# Nanobody mutations at an HNH endonuclease interface

The starting design is a 126-residue nanobody that meets its target, an HNH endonuclease, mainly through the CDR2 and CDR3 loops. Every structure and effect on binding here is a computed estimate, not a measurement.

Target sequence: MNKRKRLDDKLYKITRPKAIERDSIDGYPCCVICGAPATEVHHILPRGRGGTSELTNLACLCRYCHENLAHGVFAKETKRKLEAIIEERTKRYEEN

Starting nanobody: QVQLVESGGGLVQAGGSLRLSCAVSGRTSSIFAMGWFRQAPGKEREFVAGIIGRNGVTYVADSAKGRFTISRDNAKNSVYLQMDSLKPEDTALYYCAAMVGPRGGEPFGVENMDYWGQGTQVTVSS

Backbone model:
Amino acid sequence: MNKRKRLDDKLYKITRPKAIERDSIDGYPCCVICGAPATEVHHILPRGRGGTSELTNLACLCRYCHENLAHGVFAKETKRKLEAIIEERTKRYEEN
Amino acid sequence: QVQLVESGGGLVQAGGSLRLSCAVSGRTSSIFAMGWFRQAPGKEREFVAGIIGRNGVTYVADSAKGRFTISRDNAKNSVYLQMDSLKPEDTALYYCAAMVGPRGGEPFGVENMDYWGQGTQVTVSS
């Protein structure tokens, strides 16, 4: 395991709970795209493609949106929309 | 049960604009996603634009990007398609459709939509 992966794993331990809190309504994580209960924390730029675990690269998603919108024919458009939404949400979250 | 009624179609010159409306009634709280589709003569019905979940994130087909905008007014139980920079290729019967629950498979696929309106004709003259 290389040093970069170990550093990112440490970052993820810090940022994952923050992403969940940022994307929660009344204590329940909600899918950033559709608003249904979230089942995972998605890396907007995947780690296999050079993505890292900074808070602005994480979004809570439900299984449907992850499998069918974040992947597949809409993946590029979904990535752009998530980047915009998460940038705005993270700014508001960090100001509190 | 959900009922969908489209309106706002008509004849317009190329470069013009139209706004389509879809009035939604019945069990509207069960709707997961809504979309606009179109069918030109001799062609298959195709996705144009969609809106998903209570967060209302939108998607637009490549052929309509930058020209068409889908929006929703929950107070009026209505979904809209703003169509700008219209081209003769946009001539088609336009349908509103709704998906009640999420399903695997292609998002906004024709076979995954549970309810359809009767359609409204859009004709774009050169």

Numbering runs sequentially along each chain, not by an antibody scheme. CDR2 stretches from the target's C31–G35 loop to its helical residues E77, T78 and K81. CDR3 lies against target Y64, N68, L69 and F74, while F32 in CDR1 touches target C34 and Y64.

Each design mutates the parent, the best nanobody so far, and is compared with it. Mutations carry forward only when a design becomes the parent.

## CDR2 along the target's loop and helices

Design 1. How do N55→Y and Y59→R in CDR2, with R103→A in CDR3, change affinity?

Prediction: They probably lower it sharply. In the parent, N55 hydrogen-bonds to the backbone of target C31 and V32, and R103 grazes target Y64. Y59 rests on target L69, F74 and E77 and hydrogen-bonds to T78. The mutant has no reliable pose, but arginine may be a poor substitute for a ring on that partly hydrophobic patch.

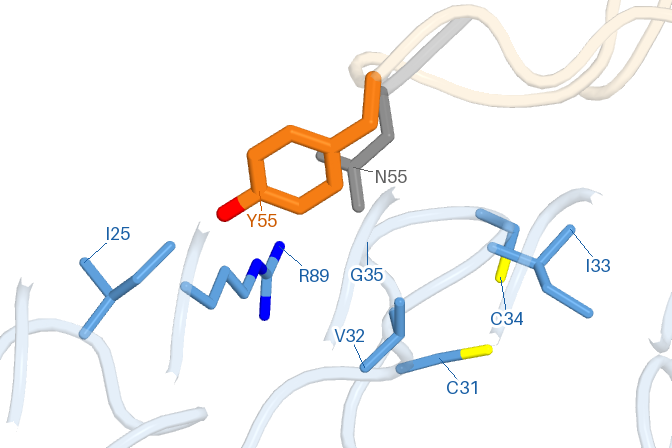
N55→Y overlaid on the parent's pose near target C31–G35, with the old side chain gray, the new one orange and target residues blue. In every panel, a dashed line is a polar contact in that particular model; only those that persist from model to model count as bonds in the text.

Design 2. True or false: G56→T and Y59→D, both in CDR2, would cost the nanobody some binding.

Prediction: True, a great deal is likely lost. G56 only brushes target I33, and the mutant cannot be placed with confidence. Aspartate removes the ring at 59 and would put a negative charge near target E77, a plausible penalty.

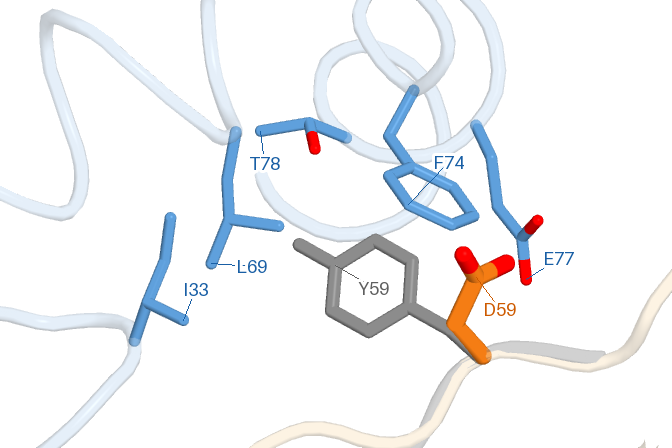
Y59→D overlaid on the parent's pose near target L69, F74, E77 and T78.

Design 3. What would you expect G53→S and Y59→W in CDR2 to do to binding strength?

Prediction: Probably weaken it greatly. G53 lightly touches target C34 in the parent, and tryptophan puts a bulkier ring at 59. With no dependable pose, neither mutation can be singled out.

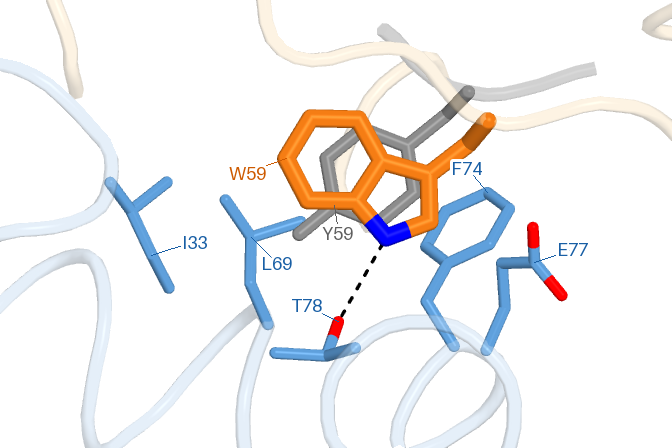
Y59→W with target L69, F74, E77 and T78.

Design 4. Do I52→L and G53→H in CDR2 improve binding?

Prediction: No, they likely make it worse. L52 presses on target I33 and C34, which I52 only skims. However, H53 finds no steady partner, and neighboring R54 loses its backbone hydrogen bond to target C34, suggesting a shifted loop.

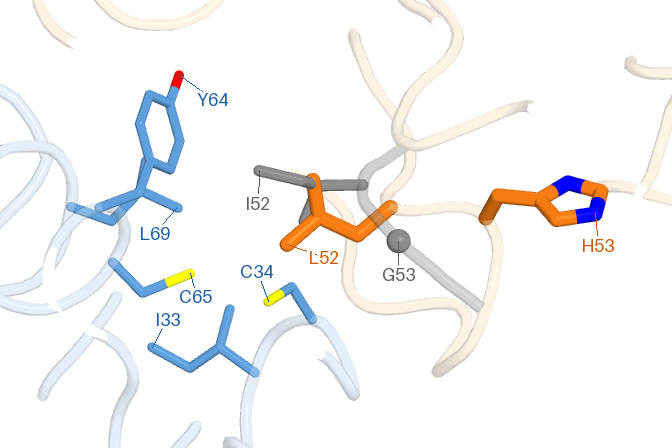
I52→L and G53→H near target I33, C34, Y64 and L69.

Design 5. In which direction do N55→F in CDR2 and P102→L in CDR3 shift affinity?

Prediction: Upward; affinity likely rises, and this becomes the parent. F55 gives up asparagine's hydrogen bonds to lie against target I25, V32, C34 and G35. L102 keeps proline's contact with target Y64. Covering the largely nonpolar loop may outweigh the lost bonds, including one from R54 to target G35, though either mutation could be responsible.

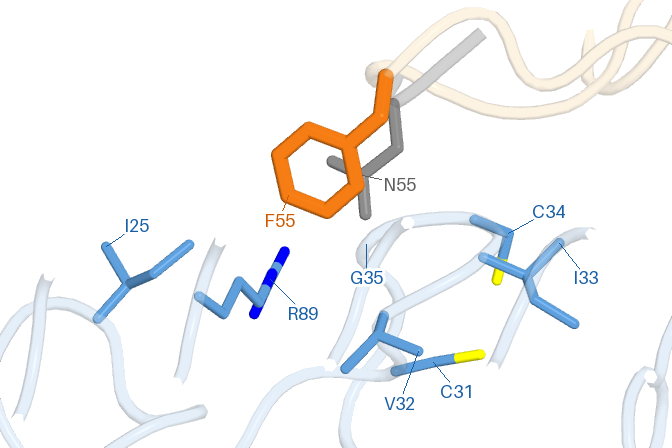
N55→F beside target I25, V32, C34 and G35.

Design 6. What happens to affinity with G53→F and Y59→I in CDR2?

Prediction: It probably falls steeply. I59 retains target F74 and E77 but loses L69, K81 and the hydrogen bond to T78, so it seems too small for the site. F53 makes no lasting contact, and R54's backbone bond to target C34 disappears.

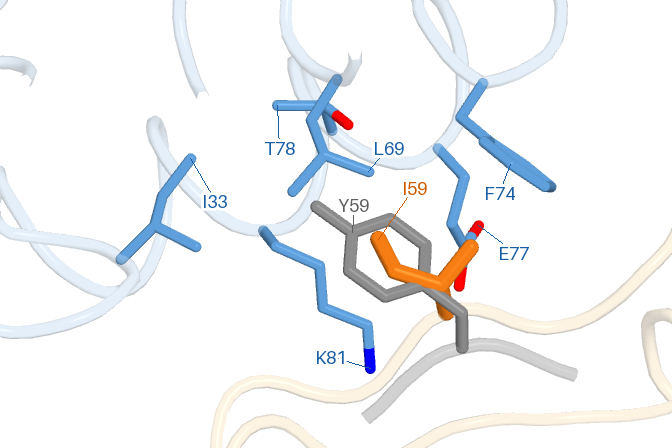
Y59→I among target L69, F74, E77, T78 and K81.

## CDR3 and CDR2 on either side of target F74

Design 7. True or false: T58→L in CDR2 and E106→S in CDR3 would cost some binding.

Prediction: True, binding is expected to drop. L58 keeps the backbone hydrogen bond to target K81, and S106, like glutamate, only skirts target F74 and its neighbors. CDR3 even gains backbone bonds to target Y64 and N68, so the contacts do not explain the decline.

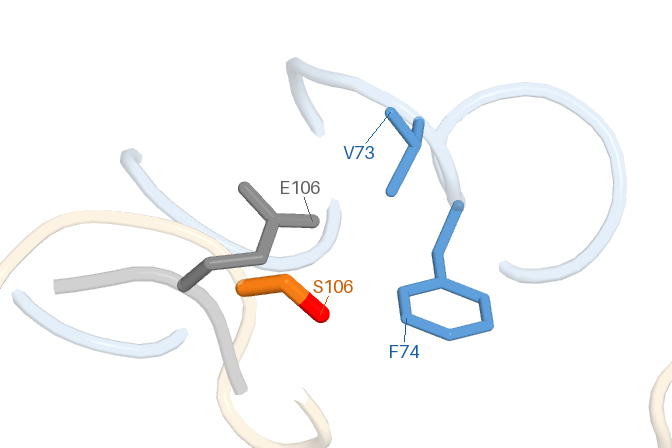
E106→S near target V73 and F74.

Design 8. What, if anything, would R54→N and Y59→W in CDR2 do to binding?

Prediction: Probably weaken it. N54 preserves the backbone bond to target C34 but loses arginine's contact with G35. W59 still hydrogen-bonds to target T78 and also reaches I33, while nanobody V57 loses target K81. Tryptophan can evidently fit in the model, but its bulk may disturb its neighbors.

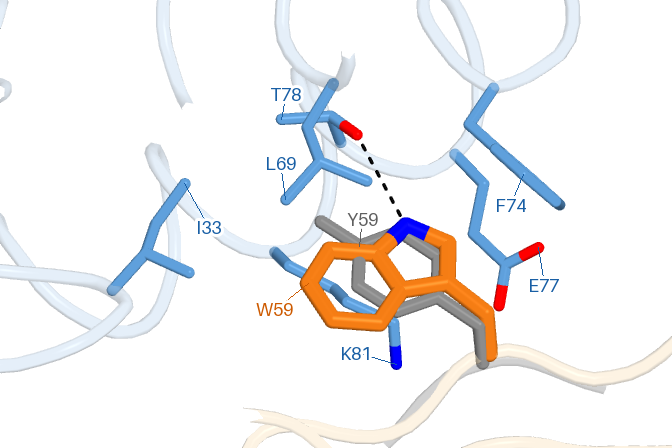
Y59→W among target I33, L69, F74, T78 and K81.

Design 9. Is binding improved by V57→I in CDR2 with L102→P and P107→Q in CDR3?

Prediction: No, it is likely much worse. The partners stay the same: target I33 and K81 for position 57, Y64 for 102, and N68, L69 and F74 for 107. Contacts alone give no explanation, though polar glutamine may suit L69 and F74 poorly, and proline at 102 undoes an inherited mutation.

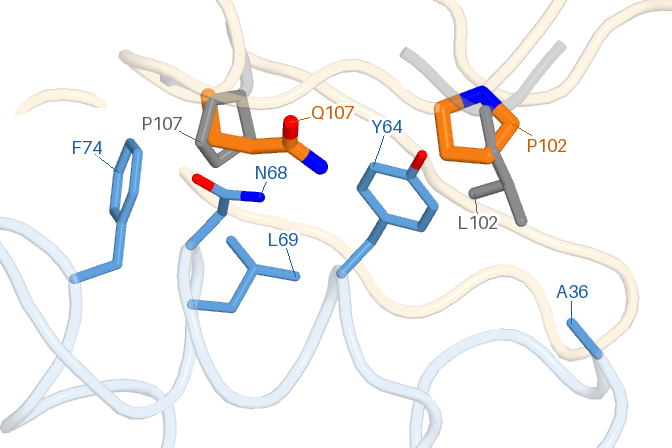
P107→Q and L102→P near target Y64, N68, L69 and F74.

Design 10. Which way do G53→V in CDR2 and E106→S in CDR3 move affinity?

Prediction: Upward; it likely increases, making this the parent. V53 has no steady target contact and S106 remains peripheral, but nanobody I52 now settles against target I33, C34 and L69. Valine may reshape CDR2 to allow this. The R54 backbone bond to target C34 is lost, so it appears dispensable, as does T58's backbone bond to target K81.

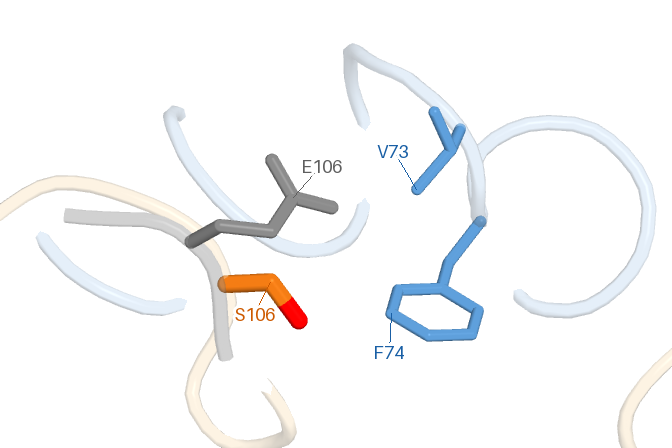
E106→S beside target V73 and F74.

## Aromatic contacts and their polar neighbors

Design 11. How do Y59→F in CDR2 and G105→S in CDR3 affect affinity?

Prediction: They probably reduce it greatly. F59 keeps tyrosine's packing but has no hydroxyl to bond with target T78. S105 only grazes target N68, whereas the parent's G105 backbone hydrogen-bonds to both Y64 and N68. Nanobody I52 also loses target L69. Any of these losses could contribute.

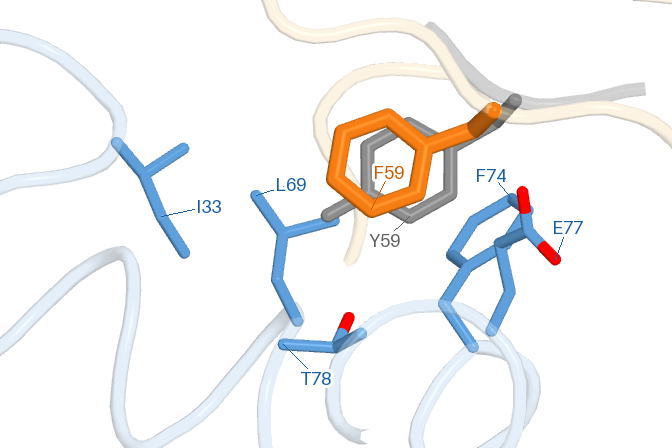
Y59→F with target L69, F74, E77 and T78.

Design 12. True or false: F32→W in CDR1, T58→V in CDR2 and F108→Y in CDR3 would cost some binding.

Prediction: True, and the expected loss is large. In the parent, F32 contacts target C34 and Y64, T58 hydrogen-bonds to target K81, and F108 lies on target F74. Larger aromatics might crowd these sites, and valine lacks threonine's hydroxyl, but no credible pose emerges to test either idea.

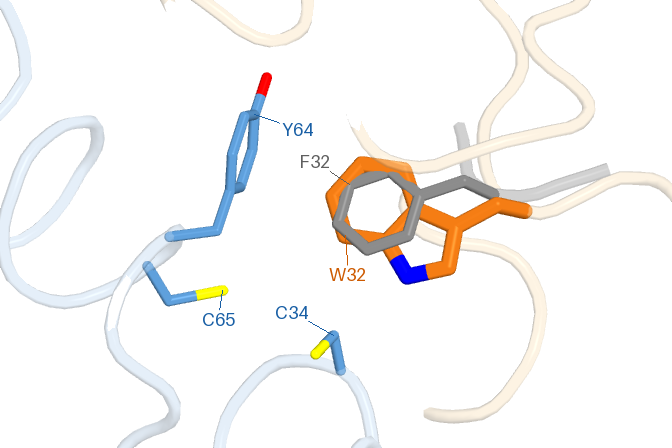
F32→W near target C34, Y64 and C65.

Design 13. What would you expect of binding after Y59→F in CDR2 and R103→S in CDR3?

Prediction: It probably weakens. F59 again keeps the packing without the bond to target T78, and S103 loses R103's backbone bond to target Y64. Two setbacks with F59 suggest that the hydroxyl matters, although neither isolates it.

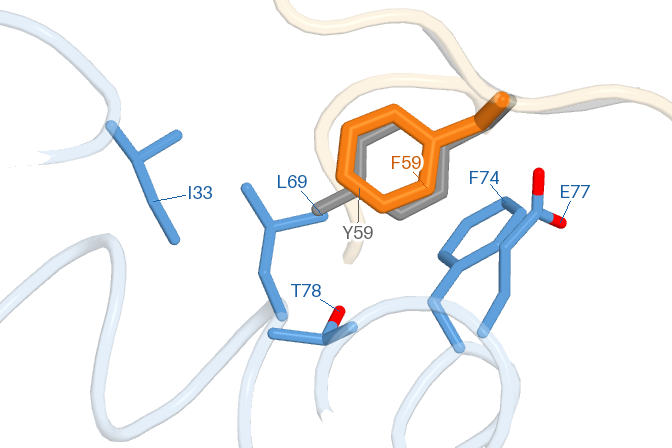
Y59→F beside target T78, with L69, F74 and E77 nearby.

## The surface around target I33 and L69

Design 14. Do F55→I and T58→V in CDR2 improve binding?

Prediction: No, they likely make it far worse. I55 leaves the ring's partners, target V32, C34 and G35, for I33 and I85. V58 loses the hydrogen bond to target K81, and nanobody V57 slips off target I33. Hydrophobicity alone seems insufficient at 55, though valine may share the blame.

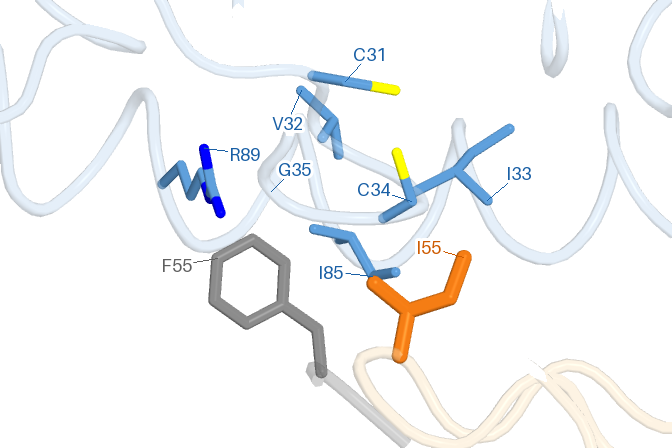
F55→I near target V32–G35 and I85.

Design 15. In which direction do I52→F and Y59→L in CDR2, with G104→H in CDR3, shift affinity?

Prediction: Downward; it likely drops a long way. F52 keeps isoleucine's contacts with target I33, C34 and L69. L59, however, loses target F74 and T78, hydrogen bond included, and H104 forfeits glycine's faint touch on target Y64 and N68. Losing tyrosine is a plausible cause.

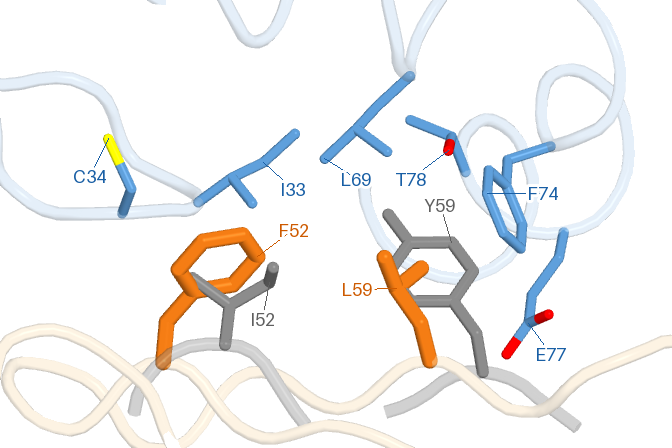
Y59→L and I52→F among target I33, C34, L69, F74 and T78.

Design 16. How does affinity respond to I52→F in CDR2 with G105→E and P107→A in CDR3?

Prediction: It probably rises, and this design becomes the parent. F52 adds target Y64 to isoleucine's partners, while nanobody F32 moves from target C34 and Y64 to A36. A107 contacts target N68, L69 and F74, where proline meets Y64 and L69. E105 loses glycine's backbone bonds, but the backbones of nanobody G104, S106 and F108 bond to target N68 or Y64. A larger ring with a resettled CDR3 may fit better, though no mutation is tested alone.

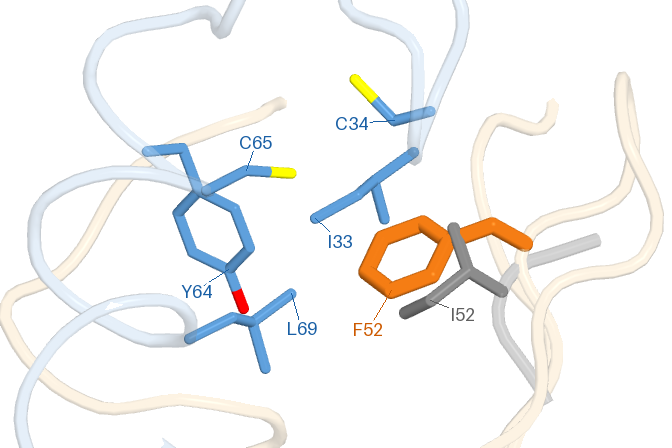
I52→F among target I33, C34, Y64 and L69.

## What this target wants

Design 16 is the best overall, with a confidently modelled interface and far better predicted binding than the start. It carries I52→F, G53→V, N55→F, P102→L, G105→E, E106→S and P107→A.

Final nanobody: QVQLVESGGGLVQAGGSLRLSCAVSGRTSSIFAMGWFRQAPGKEREFVAGIFVRFGVTYVADSAKGRFTISRDNAKNSVYLQMDSLKPEDTALYYCAAMVGLRGESAFGVENMDYWGQGTQVTVSS

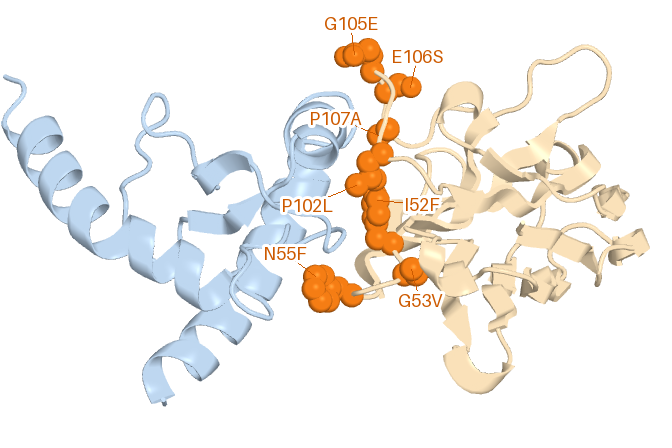
The final complex, with the target pale blue, the nanobody pale orange and side chains that differ from the start as orange spheres.

Because mutations always come in groups, preferences at single positions are inferences. The predictions favor an aromatic CDR2: F52 between target I33 and Y64, F55 over target I25, V32 and G35, and above all Y59, with its ring on target L69 and F74 and its hydroxyl at T78. Every design replacing Y59 fares worse.

They also favor keeping V57 on target I33, threonine at 58 beside target K81, and the framework contacts of F47 with target F74 and K65 with target E77, the latter a salt bridge. In CDR3, they favor leucine at 102 against target Y64, a small nonpolar residue at 107, and a backbone able to hydrogen-bond to target Y64 and N68.

Avoid charged or aliphatic residues at 59, rings at 53, aliphatic replacements at 58 and glutamine at 107. On this largely nonpolar surface, the predictions tolerate losing some hydrogen bonds when packing improves.